Student: The target is a VOC family protein from Micromonospora globbae, and the binder is a nanobody, numbered sequentially along its chain.

Target: MTVSNGVTWFEIGTERPDEAQRFYGDVFGWRFTEEGGGGATYRTTEAADGGIGGAIRGTDGAASTYAIFYVQVTDVEETCRRVEAAGGAVVVPAKTNPNGLTSAHLRDPAGNRFGVFTPPPAPGA

Starting nanobody: EVQLVESGGGLVQTGDSLRLSCAASGSTSGIEFMAWFRQAPGKQRELVARVESDGTASYADFAKVRFTISRDTAKQTVYLQMSSLRPEDTAVYYCAVFKGRVMYWGQGTQVTVSS

A model of the two together, with the target as the first chain:
């Protein structure tokens, strides 16, 4: 059972995912699994010693880089509305991927980017 | 990464029971839930049942009465006990594991229910 509104994931967005993987591997010893095979744009690393797991996401050549945390929430759409009401902004609107996970990227009032997500819903929930 | 191997599918008659098994191996720490899905010919893959790391089970409406999901955490194995099978249960049944915001899938096992 996951505690609501906890930080449970991180993500590093980069145009150069191979370079990032080598960097974090060299500095911290993180090991990565490529999701979807070689050249994959999403590579995950496991939590270390009481930390959280996360990923490197390759971006599609946009000049956007980021290093963000994800808050696990119960309702991404509602969280987006609450963020806007509190003076933040939605950067990437809520999107549900094929496995049922919904996520969004947001900014706080000072412009810091972060993410939110819900795991795939249980049936009858 | 997680590897999943399903077994237990086959050809059975209406009213029979069948038990599917799926063993997870590889990086299995941190699994949040294990699940069974099915895909009938010409239809979309649909959730049958899932079981959380704390043992809580959830079922699609069509499965609530006739199917039971369970897991053996020591073996990292999930089971689907199917009873009172009907021809409309004919499908490829897929094991799935959710971990680290990623869903991992097995290759599927065929269940065919004849009248």
């Amino acid at each position: 059972m996951t505690v609501s509104n906890g930080v449970t994931w991180f993500e590093i967005g980069t145009e150069r995912p191979d370079e990032a993987q080598r960097f974090y591997g060299d500095v911290f010893g993180w090991r990565f699994t490529e999701e979807g095979g070689g050249g994959a744009t999403y590579r995950t690393t496991e939590a270390a010693d009481g930390g959280i797991g996360g990923a490197i996401r390759g971006t599609d050549g946009a000049a956007s880089t980021y290093a963000i945390f994800y808050v696990q929430v119960t309702d991404v759409e509602e969280t987006c509305r609450r963020v806007e009401a509190a003076g933040g902004a939605v950067v990437v609107p809520a999107k549900t991927n094929p496995n049922g996970l919904t996520s969004a990227h947001l900014r706080d009032p000072a412009g810091n980017r972060f993410g939110v997500f819900t795991p795939p819903p249980a049936p009858g929930a | 990464e997680v590897q999943l191997v399903e077994s237990g599918g086959g050809l059975v008659q209406t009213g029979d029971s069948l038990r599917l098994s799926c063993a997870a191996s590889g990086s299995t720490s941190g699994i949040e839930f294990m699940a069974w899905f099915r895909q009938a010919p010409g239809k979309q893959r649909e959730l049958v049942a899932r079981v959380e790391s704390d043992g809580t089970a959830s079922y699609a409406d069509f499965a609530k009465v006739r199917f039971t999901i369970s897991r053996d955490t020591a073996k990292q194995t999930v089971y689907l006990q199917m009873s009172s099978l009907r021809p409309e249960d004919t499908a490829v049944y897929y094991c799935a594991v959710f971990k680290g915001r990623v869903m991992y899938w097995g290759q599927g096992t065929q269940v065919t229910v004849s009248s």

What is the site like?

Tutor: The target offers a strand surface bearing W9, Y42, Y70, L101 and F117, acidic residues including E11, E35 and E46, and a proline-rich tail from P119 to P123. All the complexes here are models, so every binding outcome is a prediction, not a measurement.

Student: We begin with V102→M, in the binder's CDR3, where valine touches the target's E35. What happens?

Tutor: Predicted binding hardly moves, so the starting design remains the baseline, our best so far. Methionine also reaches the target's Y42 and T44, to no evident benefit.

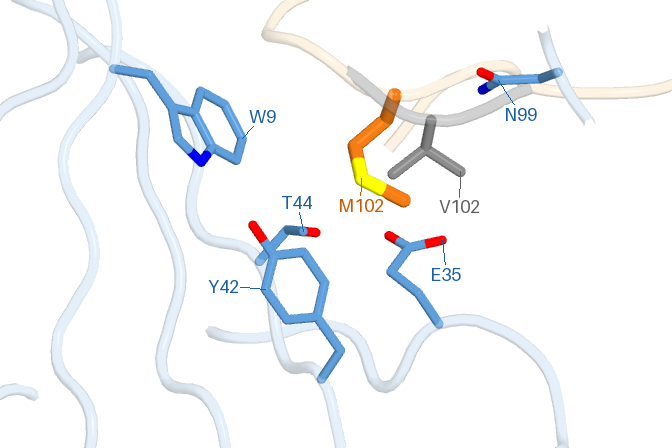
V102→M near the target's E35, Y42 and T44, with old side chains gray, new ones orange and target residues blue. Here and below, any dashes link polar atoms that lie close in one sampled model; some don't hold up in repeat predictions, and the text doesn't count them.

Student: What about F33→M in CDR1 with F98→L in CDR3? Both phenylalanines touch the target's P120, and F98 also meets its L101 and P119.

Tutor: The pair is expected to hurt and is dropped. The model finds no reliable pose. Aromatic rings stack well against proline, so losing them may matter, though neither swap is isolated.

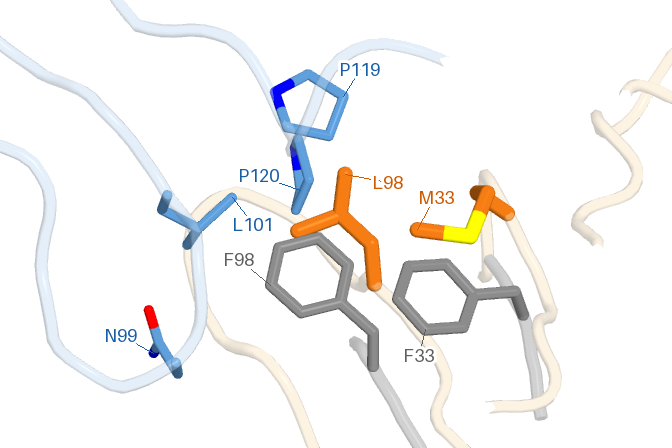
F33→M and F98→L beside the target's L101, P119 and P120.

Student: Next come S27→G and E32→S in CDR1. S27 grazes the target's E46, and E32 has no lasting contact.

Tutor: These are expected to help and become the baseline. S32 hydrogen-bonds to the target's Q72 and rests on P119, while G27 makes only glancing contact. Serine may fit better than glutamate, but the credit belongs to the pair.

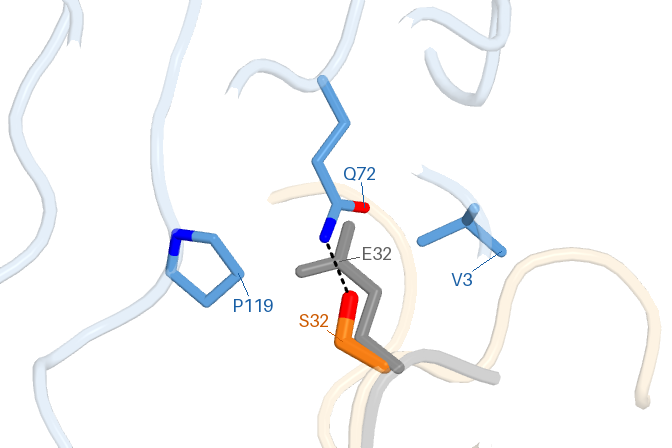
E32→S near the target's Q72 and P119, with the old binder overlaid on the new pose.

Student: And G27→Y with S53→A in CDR2? G27 brushes the target's E46 and G50, and S53 its first few residues.

Tutor: The prediction is about level, so the baseline stands. Tyrosine lies against the target's E46, D49 and G50, while alanine loses touch. The changes could be minor or could cancel.

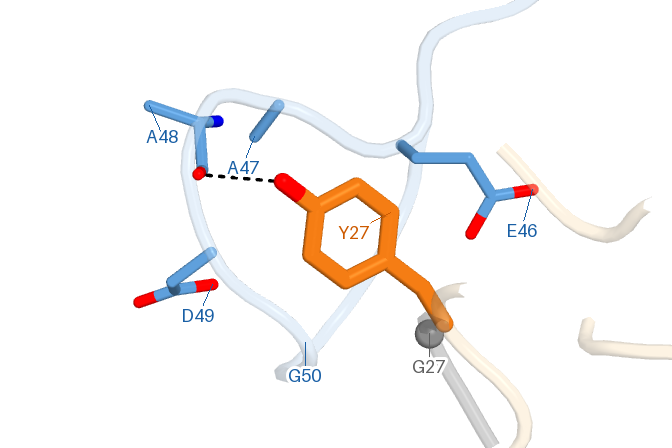
G27→Y beside the target's E46, D49 and G50.

Student: Now G30→P in CDR1 and E52→H in CDR2. G30 has no stable contact, and E52 just reaches the target's A122.

Tutor: Expect these to hurt badly; no convincing complex emerges, and both are discarded. Such sparse contacts explain little, though proline might forbid a loop shape that glycine allows.

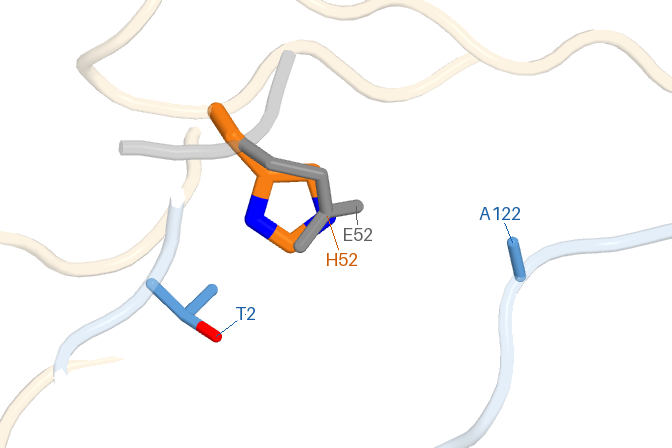
E52→H near the target's T2 and A122.

Student: What of R101→L in CDR3? Arginine lies against the target's W9, Y70, L101 and F117, forms a salt bridge with E11, and hydrogen-bonds to Y70 and S103.

Tutor: This swap is expected to help, and it is kept. Leucine gives up the polar bonds but touches the same hydrophobic residues. The pocket probably prefers a compact apolar group, since arginine's bonds must repay the cost of stripping water from its charge.

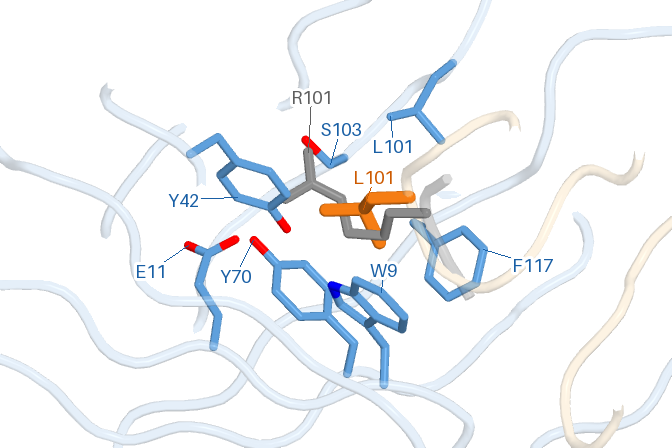
R101→L among the target's W9, E11, Y70, L101 and F117.

Student: Then S32→Q, where serine bonds to the target's Q72 and touches P119?

Tutor: It is expected to hurt, so serine stays. Glutamine keeps the Q72 bond but leaves P119, and the binder's R50 loses its bond to the target's P121. A longer side chain may unsettle the fit along the tail.

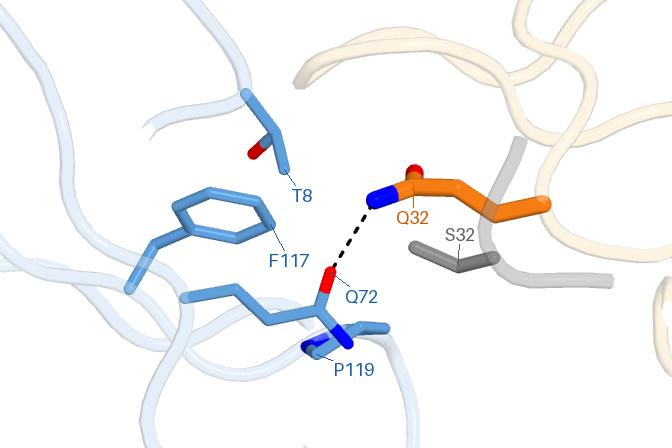
S32→Q near the target's Q72 and P119.

Student: Suppose S32→Q comes with R50→F, F98→I and V102→Q. R50, in CDR2, bonds to the backbone of the target's P120 and P121. S32 and F98 keep their earlier partners, and V102 now touches the target's Y42 and T44.

Tutor: That set is expected to hurt greatly and is rejected. No dependable pose remains. Several tail contacts are disturbed at once, so blame cannot be divided.

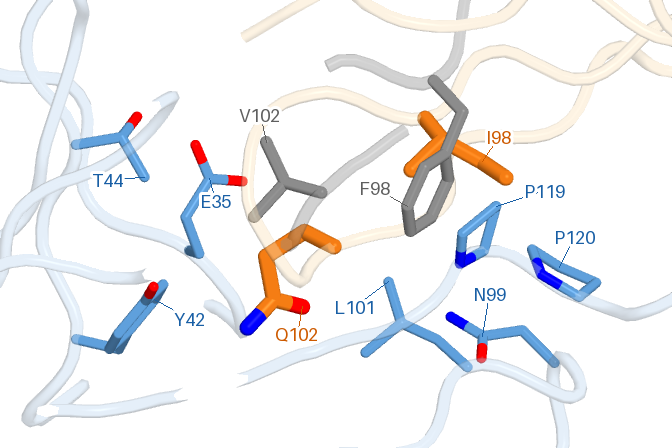
F98→I and V102→Q with the target's Y42, T44, L101, P119 and P120.

Student: How about E52→D and D54→N in CDR2? E52 skims the target's A122, and D54 touches M1.

Tutor: No real difference is predicted, and neither is adopted. D52 loses contact, and N54 shifts to the target's T2. These edge positions seem to tolerate conservative swaps.

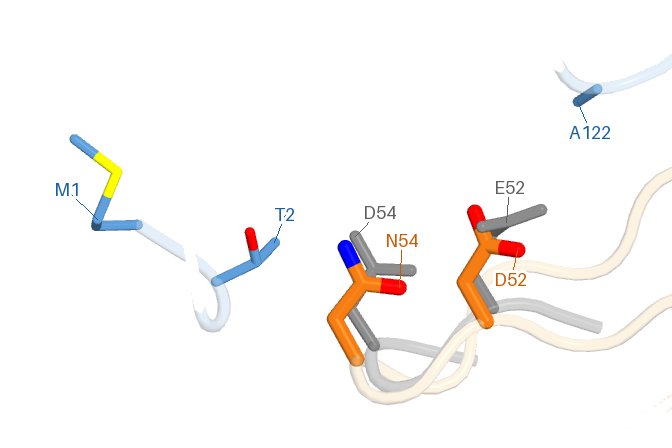
E52→D and D54→N near the target's M1, T2 and A122.

Student: And R50→I with G100→W? R50 holds the tail's backbone, while G100, in CDR3, lightly touches the target's T8, W9 and F117.

Tutor: They are expected to hurt severely, leaving the baseline unchanged. The binder has no trustworthy placement. Isoleucine's side chain cannot hydrogen-bond, and tryptophan may not fit where glycine sits; either could be responsible.

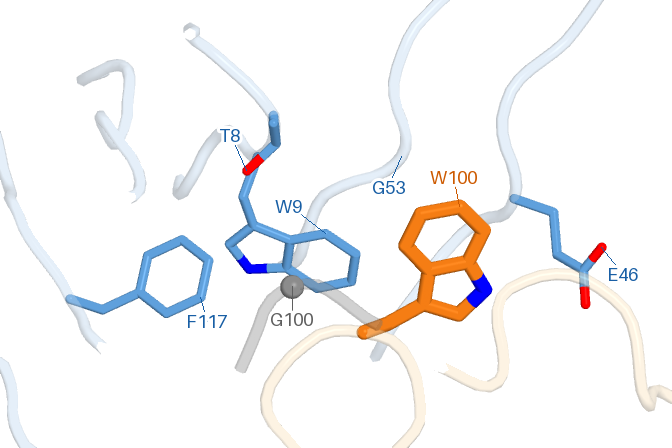
G100→W beside the target's T8, W9 and F117.

Student: What does K99→E do in CDR3? Lysine rests on the target's W9 and forms a salt bridge with E46.

Tutor: It is expected to hurt sharply, so lysine remains. The pose becomes uncertain, plausibly because the charge reversal turns attraction to E46 into repulsion.

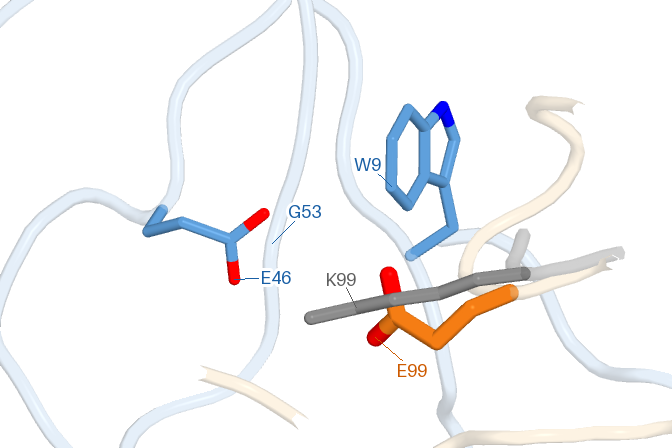
K99→E near the target's W9 and E46, with the variant overlaid on the earlier pose.

Student: And R50→N alone? Besides bonding to the target's P120 and P121, arginine leans on A122.

Tutor: This is expected to hurt a great deal and is not kept. Asparagine bonds to the backbone of the target's P123 instead, and the binder's S32 loses its bond to Q72. Arginine's reach and multiple hydrogen-bond donors probably hold the tail in position.

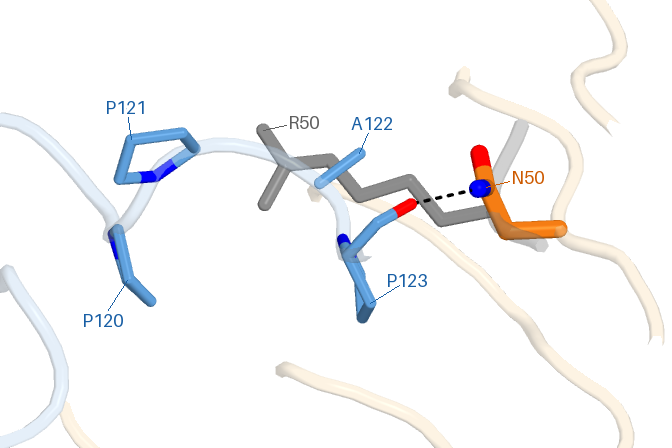
R50→N along the target's P120 to P123.

Student: What about F33→Y, with phenylalanine currently against the target's P119?

Tutor: It is expected to be neutral, so F33 stays. Tyrosine makes the same contact, suggesting that the ring does the work and the hydroxyl adds little.

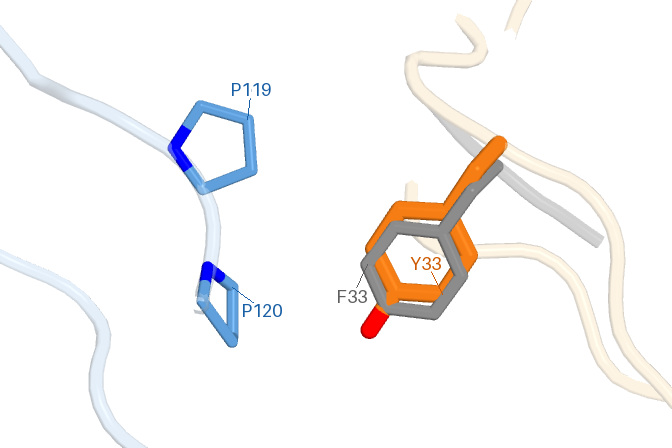
F33→Y beside the target's P119 and P120.

Student: Now A57→I in CDR2 with F98→W. A57 has no regular target partner, and F98 touches the target's L101, P119 and P120.

Tutor: The pair is expected to help and gives a new baseline. Tryptophan keeps those contacts and adds the target's N99, while I57 still has none. The broader ring is the likelier explanation, though it never appears alone.

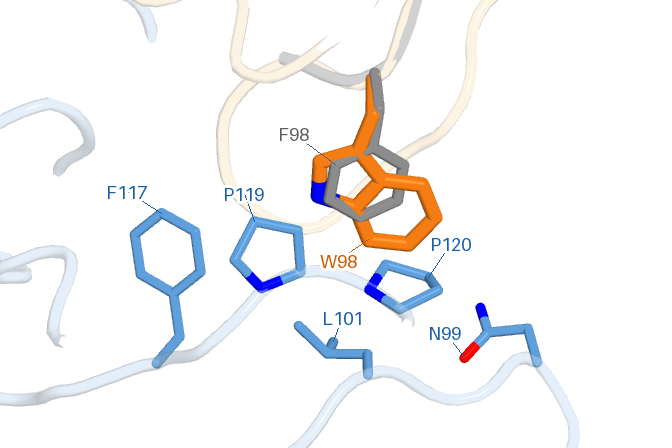
F98→W among the target's N99, L101, P119 and P120.

Student: Consider G27→Y and S32→V with M103→Y and Y104→K in CDR3. G27 grazes the target's E46, S32 meets Q72 and P119, M103 lacks a steady partner, and Y104 brushes W9, T44 and E46.

Tutor: Together they are expected to help, and all are carried forward. Y27 lies on the target's E46, V32 keeps P119 without the Q72 bond, and Y103 covers P120. K104 forms a salt bridge with E35 and a hydrogen bond to T44. Charge pairing and proline packing may both contribute, but no swap can be singled out.

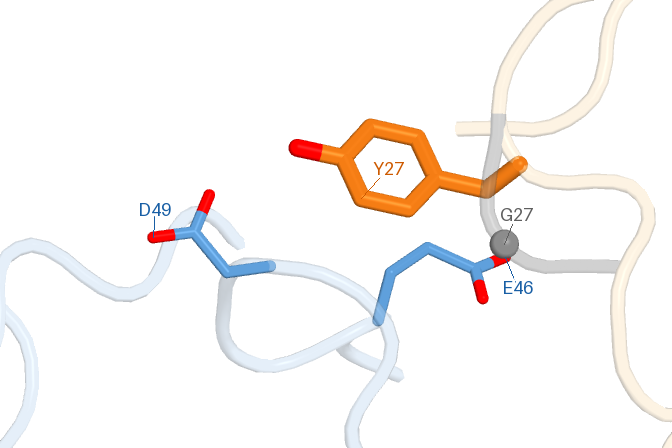
G27→Y near the target's E46 and D49.

Student: And L101→D, where the binder's leucine nestles among the target's W9, Y70, L101 and F117?

Tutor: That is expected to hurt heavily, so leucine stays. Aspartate hydrogen-bonds to the target's Y42 and, through the backbone, to N99, but leaves Y70 and F117. A short, negative side chain probably sits poorly in this hydrophobic pocket near the target's E11.

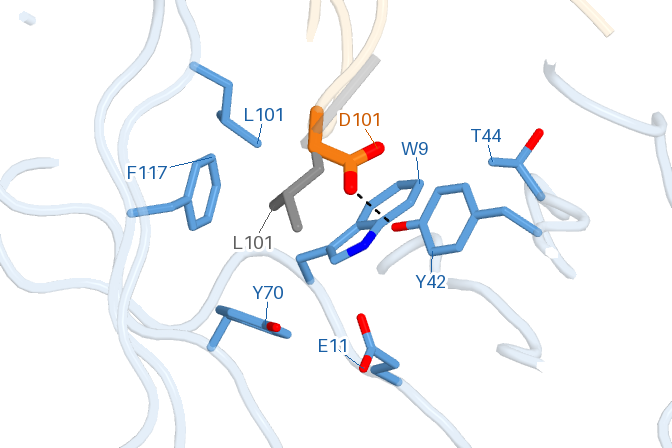
L101→D among the target's W9, E11, Y42, Y70 and F117.

Student: Which design is best overall?

Tutor: The baseline from the round introducing K104, which is predicted to bind far better than the start. It carries S27→Y, E32→V, A57→I, F98→W, R101→L, M103→Y and Y104→K.

Final nanobody: EVQLVESGGGLVQTGDSLRLSCAASGYTSGIVFMAWFRQAPGKQRELVARVESDGTISYADFAKVRFTISRDTAKQTVYLQMSSLRPEDTAVYYCAVWKGLVYKWGQGTQVTVSS

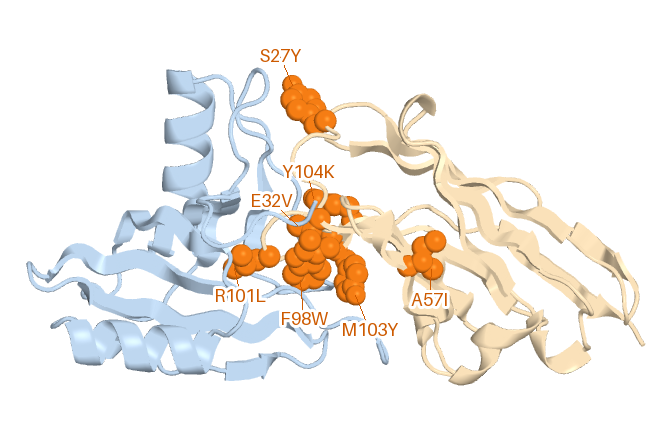
The final complex, with the target pale blue, the binder pale orange and side chains changed from the start as orange spheres.

Student: So what does this target want from a binder?

Tutor: The predictions favor leucine at binder position 101, in the pocket formed by the target's W9, Y70, L101 and F117. They favor the binder's R50 bonding to the tail's backbone and K99 facing the target's E46. These three positions have the clearest support from single swaps.

With less certainty, they favor aromatic rings at binder positions 33, 98 and 103 against the target's prolines, a small residue at 32, and lysine at 104 beside the target's E35. Avoid acids at binder positions 99 and 101, asparagine at 50 and glutamine at 32, and be cautious about replacing the glycines at 30 and 100.